Substitutions in a minibinder against an ArsR family regulator

The target was a DNA-binding transcriptional regulator of the ArsR family from Actinomycetes, possibly one domain of the full protein.

Target sequence: MPSLPQDEVLAVTTPAQFKAMAHPLRQRLLFALGQTPATISQLAGSLSVAKGSVAHHLKVLREAGMVRIGETRQVRGGTEQYYQRAARRFEVPDGLAGPTTALLHAVAEEVVGSPDPMLTVRHLRLTAEQAAEFRGRLQGLVDSLSDAGDGETGYGVLVTMYESG

Starting 89-residue minibinder: DYQLYIALQKLFIAVLNLAKAEGDTQQAYASVDAEIEEQDGKEVLVVEFLSNISKKFQKKVKKLAKKVLKENGLEDVKVKVEVKDEESQ

In silico complex, binder last:
Amino acid sequence: MPSLPQDEVLAVTTPAQFKAMAHPLRQRLLFALGQTPATISQLAGSLSVAKGSVAHHLKVLREAGMVRIGETRQVRGGTEQYYQRAARRFEVPDGLAGPTTALLHAVAEEVVGSPDPMLTVRHLRLTAEQAAEFRGRLQGLVDSLSDAGDGETGYGVLVTMYESG
Amino acid sequence: DYQLYIALQKLFIAVLNLAKAEGDTQQAYASVDAEIEEQDGKEVLVVEFLSNISKKFQKKVKKLAKKVLKENGLEDVKVKVEVKDEESQ
């Protein structure tokens, strides 16, 4: 499907946006729409849920400005509406606790279903200076990636660094 | 407002875990949503059921919502249940 223009990054700062992302199914819808625009029927099929439920959750996401109706196509029996994400990436500003649990749950489902994921977990003792430097390097690596465009293989990339307490 | 968001996230995860523990399909948790509304000057947690969800499951979700609210310091928030039809009905 051809993609419509969209923002590269959308900041997640409003209560409506946080509420919209709090539901695990809505996170999965955002992930699916991150790969390609899709119809309600396609999303319902891929997620194994009723079309009515998909329509409801897409309305919540659309009202929060996180998805929009993009291209429509005439087909036998009517018009198909393709939904797309409003942005390629959603970013929660530093210092806000975003929808971390719902997000991590959705990522875990993708990782478990993926062939041969790169997965490494380390617990290290670091000085404050070492931690700050490493955080900056990790952020720089993630930020340096550019989307290769339609038709290329989709990859999910998760990087997190946290004080483990 | 931040506590409201935390409580909503916790509720949705708890409903997901409830549905999995009972062997329900993904549809069961997909059919539950919630919102905080102001009704008669008081905050109310409105739990919405979007499709054919058993009364037994609805009651369990309502009890779960009250538990989550209490655990997050929001026990003064009343829980109300609504059953919704599909938007294109």

The site was mostly helical and took in three stretches of the target: Pro15 to Arg26, Val49 to Val60, and Leu96 to Glu109. The binder faced it mainly with its first two helices and first strand. All structures and outcomes here were computed, and none was confirmed by experiment. Each mutant was made from, and compared with, the best design so far, called the template.

The first mutant changed binder Lys20 to Thr in helix 1, where the lysine formed a salt bridge with target Glu109. All told, it was predicted to bind about as well as the template, which stayed in place. Threonine made no lasting contact with the target, suggesting that the bridge had contributed little.

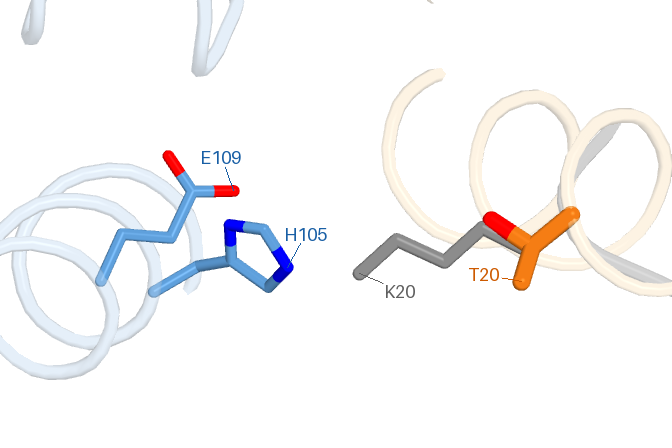
Lys20 to Thr beside target His105 and Glu109, with the old side chain in gray, the new one in orange and target residues in blue. Here and below, any dashes link polar atoms that lie close in one sampled model; the text counts only contacts that most of the models share.

Binder Tyr29 to Met was paired with Asp33 to Tyr. Tyr29, in helix 2, lay against target His23 and Leu25, while Asp33, in strand 1, formed a salt bridge with target Arg26 and a hydrogen bond with His56. Following these substitutions, the modelled complex showed severely impaired binding. Met29 lost Leu25, and Tyr33 rested on His56 and His57 without either polar interaction. Either loss could have been responsible.

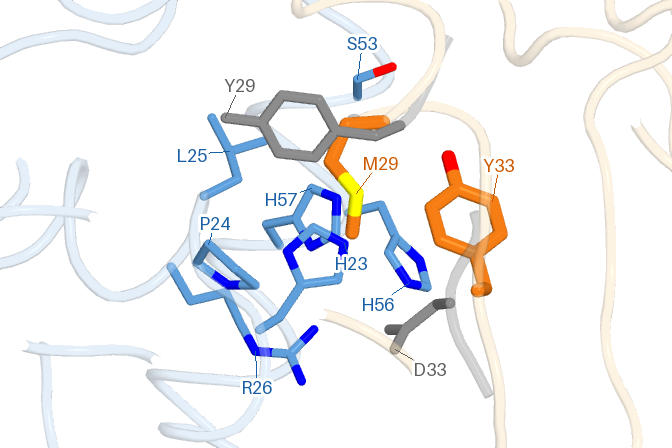
Tyr29 to Met and Asp33 to Tyr, with target His23 to Arg26, Ser53, His56 and His57.

In strand 1, binder Val32 to Ser came with Glu35 to Asp. The valine backbone hydrogen-bonded to target His23, and the glutamate paired with target Lys19. Incorporating both was expected to boost affinity, and this mutant became the template. Both interactions persisted, and the backbone of binder Ala30 gained a hydrogen bond to target Ser53. Smaller side chains may have let the binder seat better, though neither substitution could be credited alone.

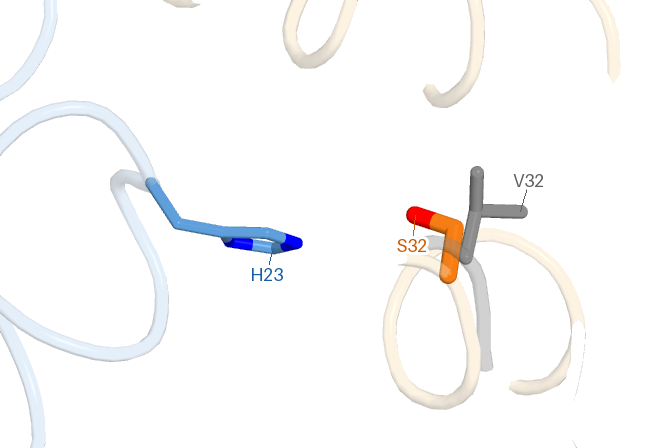
Val32 to Ser beside target His23.

Binder Leu16 to Glu was combined with Ala30 to Lys. Leu16, in helix 1, only grazed target His105 and Glu109, while Ala30, in helix 2, sat against target Val49. The variant was predicted to bind no differently and was set aside. Glu16 hydrogen-bonded to His105 but lay near Glu109. Lys30 reached target Leu25 and the backbone of Leu47 and Ser48, but approached Arg28. Repulsion between like charges may have offset both gains.

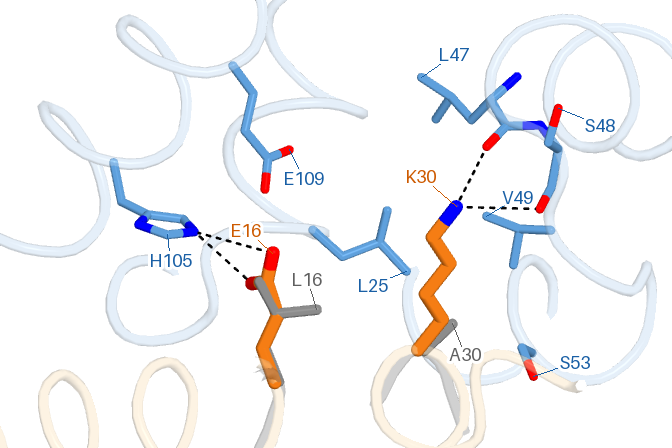
Leu16 to Glu and Ala30 to Lys, with target Leu25, Leu47 to Val49, Ser53, His105 and Glu109.

Another mutant changed binder Ile13 to Thr and Leu16 to Arg, both in helix 1. Ile13 had rested on target Thr101 and His105, with Leu16 at the fringe of His105 and Glu109. The modelled complex showed impaired binding. Arg16 formed a salt bridge with Glu109, but Thr13 lost Thr101, and binder Gln9 lost its hydrogen bond to that residue's backbone. Poorer packing there may have outweighed the new bridge.

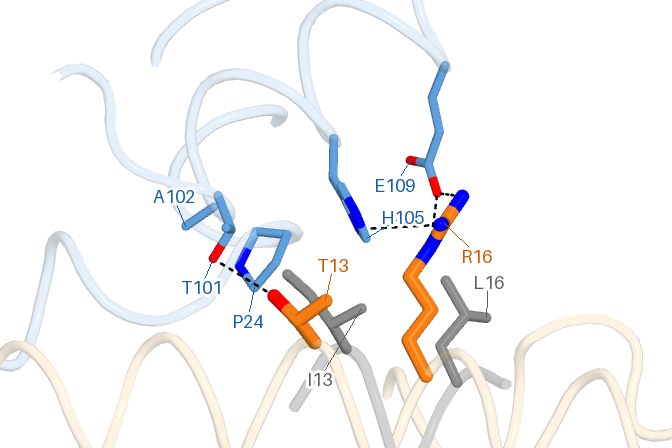
Ile13 to Thr and Leu16 to Arg, with target Pro24, Thr101, Ala102, His105 and Glu109.

Binder Leu16 to Lys was tested with Ala30 to Leu, again replacing the marginal neighbor of target His105 and Glu109 and the small residue against target Val49. Incorporating the pair was not expected to alter affinity, and the template stood. Lys16 paired with Glu109, while Leu30 added target Leu25 but lost the backbone bond to Ser53. Once more, a bridge to Glu109 came with no evident net benefit.

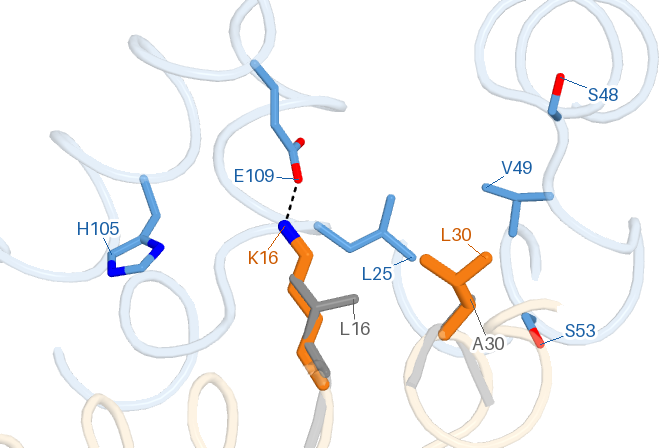
Leu16 to Lys and Ala30 to Leu, with target Leu25, Ser48, Val49, Ser53, His105 and Glu109.

Binder Phe12 to Met replaced a helix 1 ring that lay across target Ala22 and His23. Overall, this mutant was predicted to bind more weakly. Methionine kept only His23, and its flexible chain probably covered the patch less well than a flat ring.

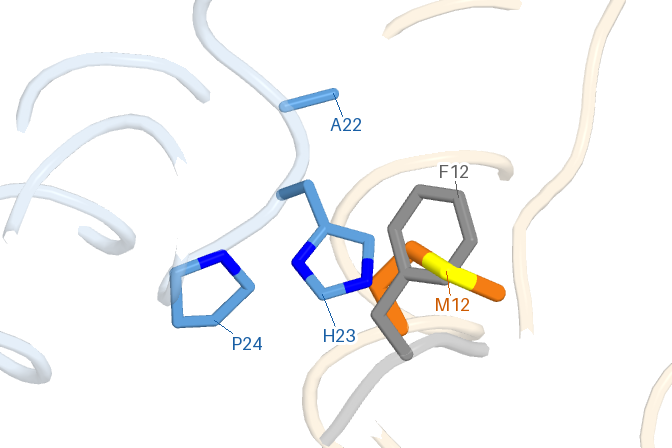
Phe12 to Met, with target Ala22, His23 and Pro24.

Binder Ser32 to Gln lengthened the strand residue whose backbone bonded to target His23. Following the substitution, computed binding was impaired. That bond survived, although binder Gln26 lost one to the backbone of target Leu47. The same loss had occurred in neutral mutants, so the contacts offered no clear explanation. The position may simply have suited a small side chain.

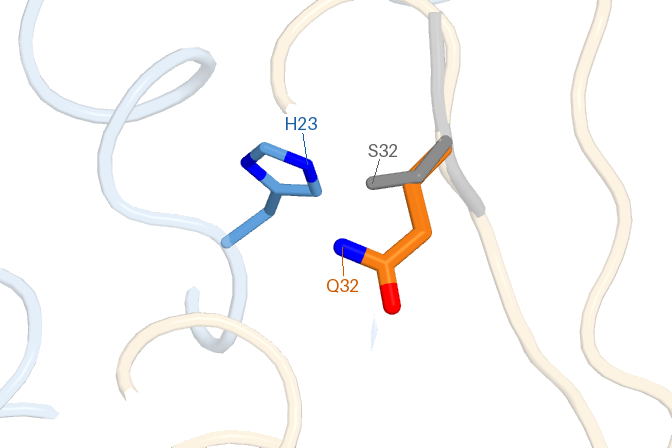
Ser32 to Gln beside target His23.

Binder Phe12 to Leu put a branched aliphatic group in place of the ring on target Ala22 and His23. This was expected to reduce affinity. Leucine still touched both residues, which suggested that the shape or aromatic character of phenylalanine mattered beyond mere contact.

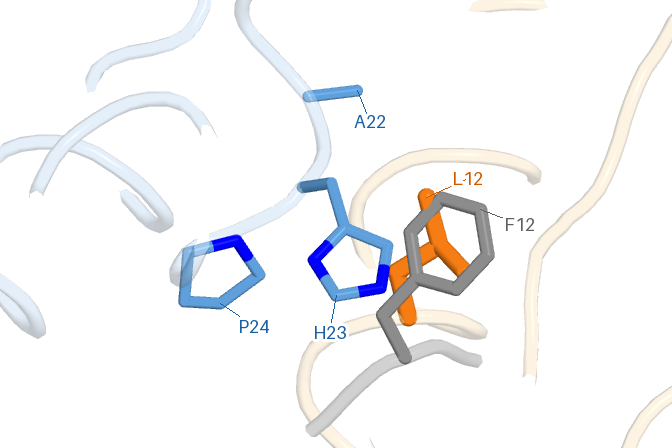
Phe12 to Leu, with target Ala22, His23 and Pro24.

Binder Leu8 to Ser was combined with Ala30 to Leu. Leu8, in helix 1, lightly brushed target Lys19 and Ala22, and Ala30 met target Val49. All told, the mutant was predicted to bind much more weakly. It could not be placed reliably on the target, so its contacts were unknown. Since Leu30 had been tolerated alongside Lys16, suspicion fell on Ser8, which might have destabilized the helix or its packing, but it was never tested alone.

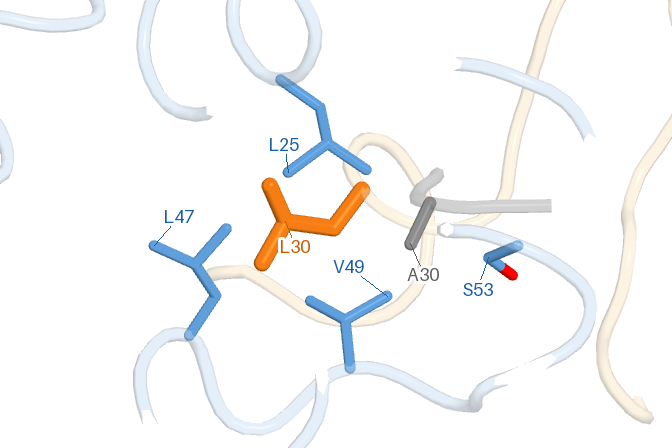
Ala30 to Leu, with target Leu25, Leu47, Val49 and Ser53.

Binder Asp33 to Ser altered the residue that engaged both Arg26 and His56 of the target. The modelled complex showed greatly impaired binding. Serine still touched and hydrogen-bonded to His56, but the salt bridge to Arg26 was gone. The earlier Tyr33 mutant had also lacked it, pointing to the negative charge as the important feature.

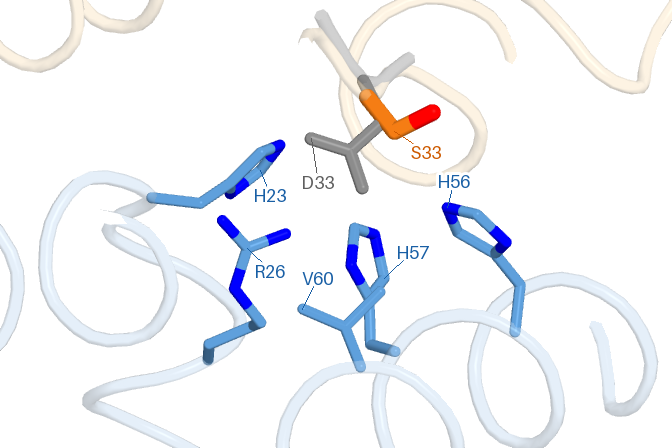
Asp33 to Ser, with target His23, Arg26, His56, His57 and Val60.

Binder Phe12 to Leu, at the contact with target Ala22 and His23, was next joined by Ala30 to Phe, at the contact with target Val49. Incorporating both was expected to reduce affinity sharply. Leu12 kept its two partners and Phe30 added target Leu25, but binder Gln26 lost target Leu47 and Val49. The drop exceeded that for Leu12 alone, so the ring at 30 probably added a penalty, perhaps by being too bulky and rigid.

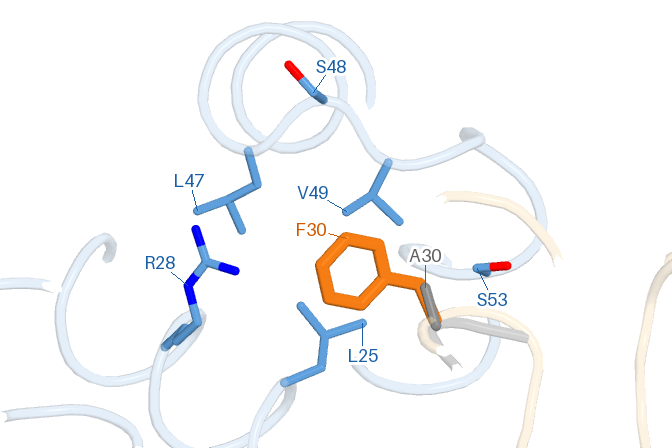
Ala30 to Phe, with target Leu25, Arg28, Leu47 to Val49 and Ser53.

Binder Leu16 to Tyr replaced the side chain that scarcely reached target His105 and Glu109. This mutant was predicted to bind more strongly and became the template. Tyrosine lay against both residues and hydrogen-bonded to Glu109, while binder Ser32 gained a side-chain bond to target His23. The ring and hydroxyl probably supplied packing and polar bonding across both partners, which none of the charged replacements had done.

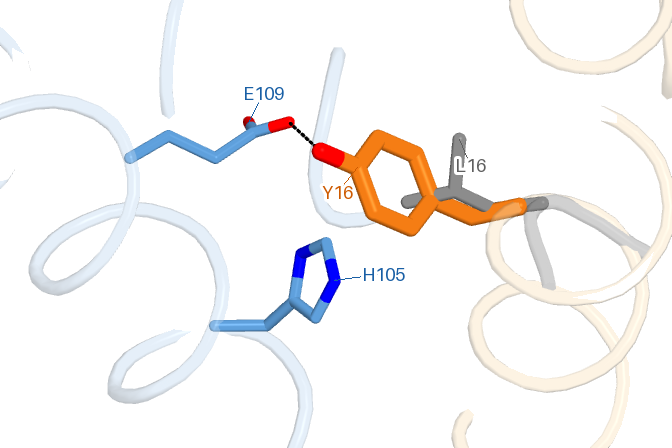
Leu16 to Tyr, with target His105 and Glu109.

Binder Tyr29 to Ile came with Leu50 to Lys. In this template Tyr29 covered target His23, Pro24 and Leu25 and hydrogen-bonded to the Leu25 backbone, while Leu50, in a loop, leaned on target His56. Following the substitutions, computed binding was severely impaired. Ile29 had only a backbone bond to His23, and Lys50 hardly reached His56. Lost packing was the likely cause, though the share of each position was unresolved.

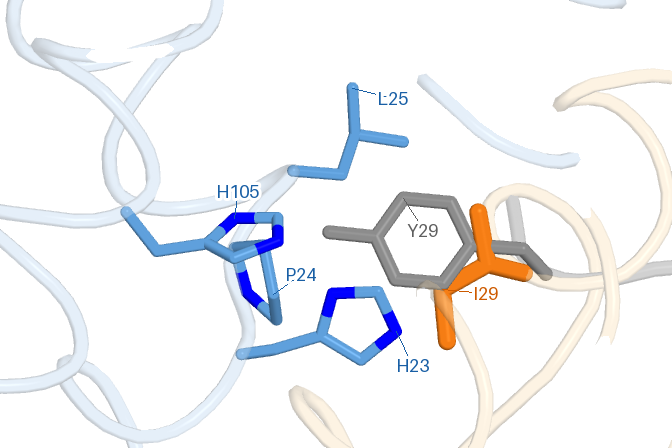
Tyr29 to Ile, with target His23, Pro24, Leu25 and His105.

Binder Ile13 to Val was paired with Asp35 to Glu. Ile13 touched target Thr101 and His105, and Asp35 paired with target Lys19. Incorporating both was not expected to alter affinity, and the template was retained. Glu35 kept the salt bridge, so either acid appeared adequate. Val13 lost Thr101 just as Thr13 had, making that contact alone an unlikely explanation for the earlier decline. Threonine's polarity or the accompanying Arg16 may have mattered more.

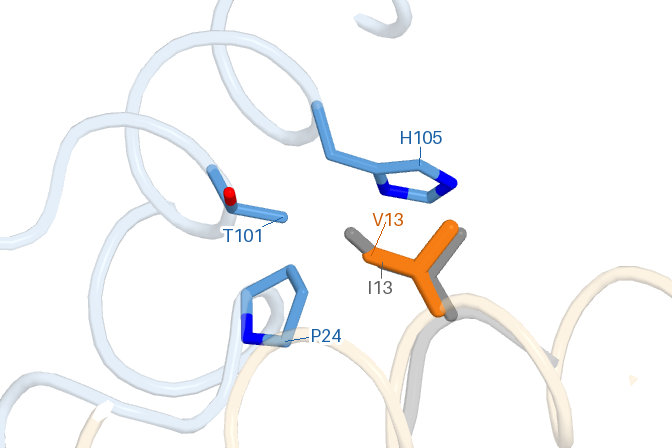
Ile13 to Val, with target Pro24, Thr101 and His105.

Binder Phe12 to Asn exchanged the ring over target Ala22 and His23 for a small amide. The variant was predicted to bind far more weakly. Asparagine touched His23 and hydrogen-bonded to the Ala22 backbone, but that apparently could not replace the nonpolar surface, which methionine and leucine had partly preserved.

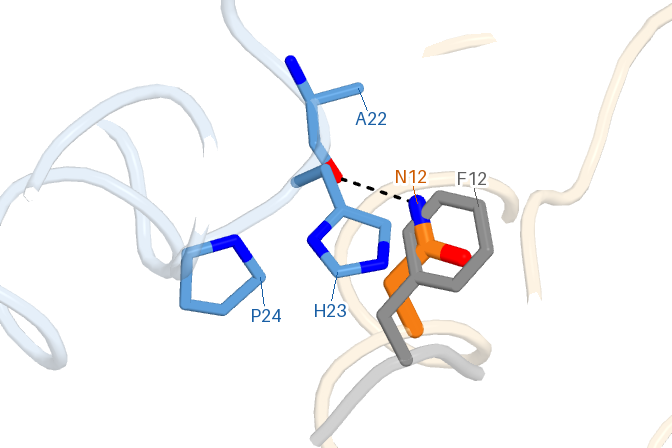
Phe12 to Asn, with target Ala22, His23 and Pro24.

The best design overall carried Leu16 to Tyr, Val32 to Ser and Glu35 to Asp. It was predicted to bind better than the starting design, and its interface was modelled with confidence.

Final sequence: DYQLYIALQKLFIAVYNLAKAEGDTQQAYASSDADIEEQDGKEVLVVEFLSNISKKFQKKVKKLAKKVLKENGLEDVKVKVEVKDEESQ

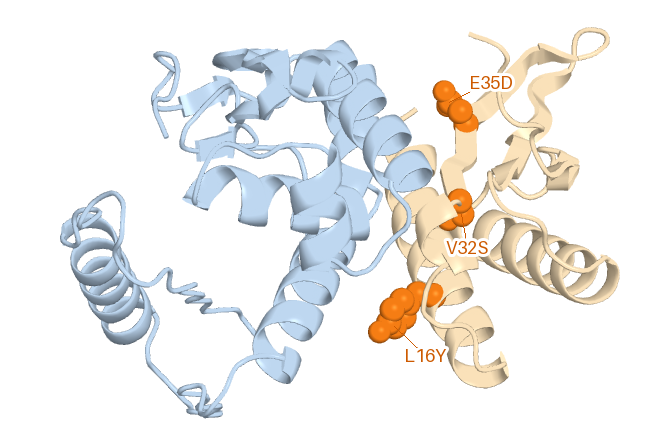
The whole final complex, with the target in pale blue, the binder in pale orange and side chains that differ from the start as orange spheres.

For this target, the predictions favored a phenylalanine at binder position 12 over target Ala22 and His23, an aspartate at 33 facing target Arg26 and His56, and a tyrosine at 16 spanning target His105 and Glu109. They also favored a small serine at binder position 32, an acid at 35 for target Lys19, and isoleucine or valine at 13. Keeping binder Tyr29, Leu50 and Leu8 looked prudent, although each was changed only in a pair. Binder Tyr2, Tyr5 and Gln9 also contacted the target but were never varied.

The predictions argued against a nonaromatic residue at binder position 12, especially a small polar one, and against losing the charge at 33, glutamine at 32 and probably phenylalanine at 30. Salt bridges to target Glu109 showed no evident benefit, whereas the one to target Arg26 appeared central to predicted binding.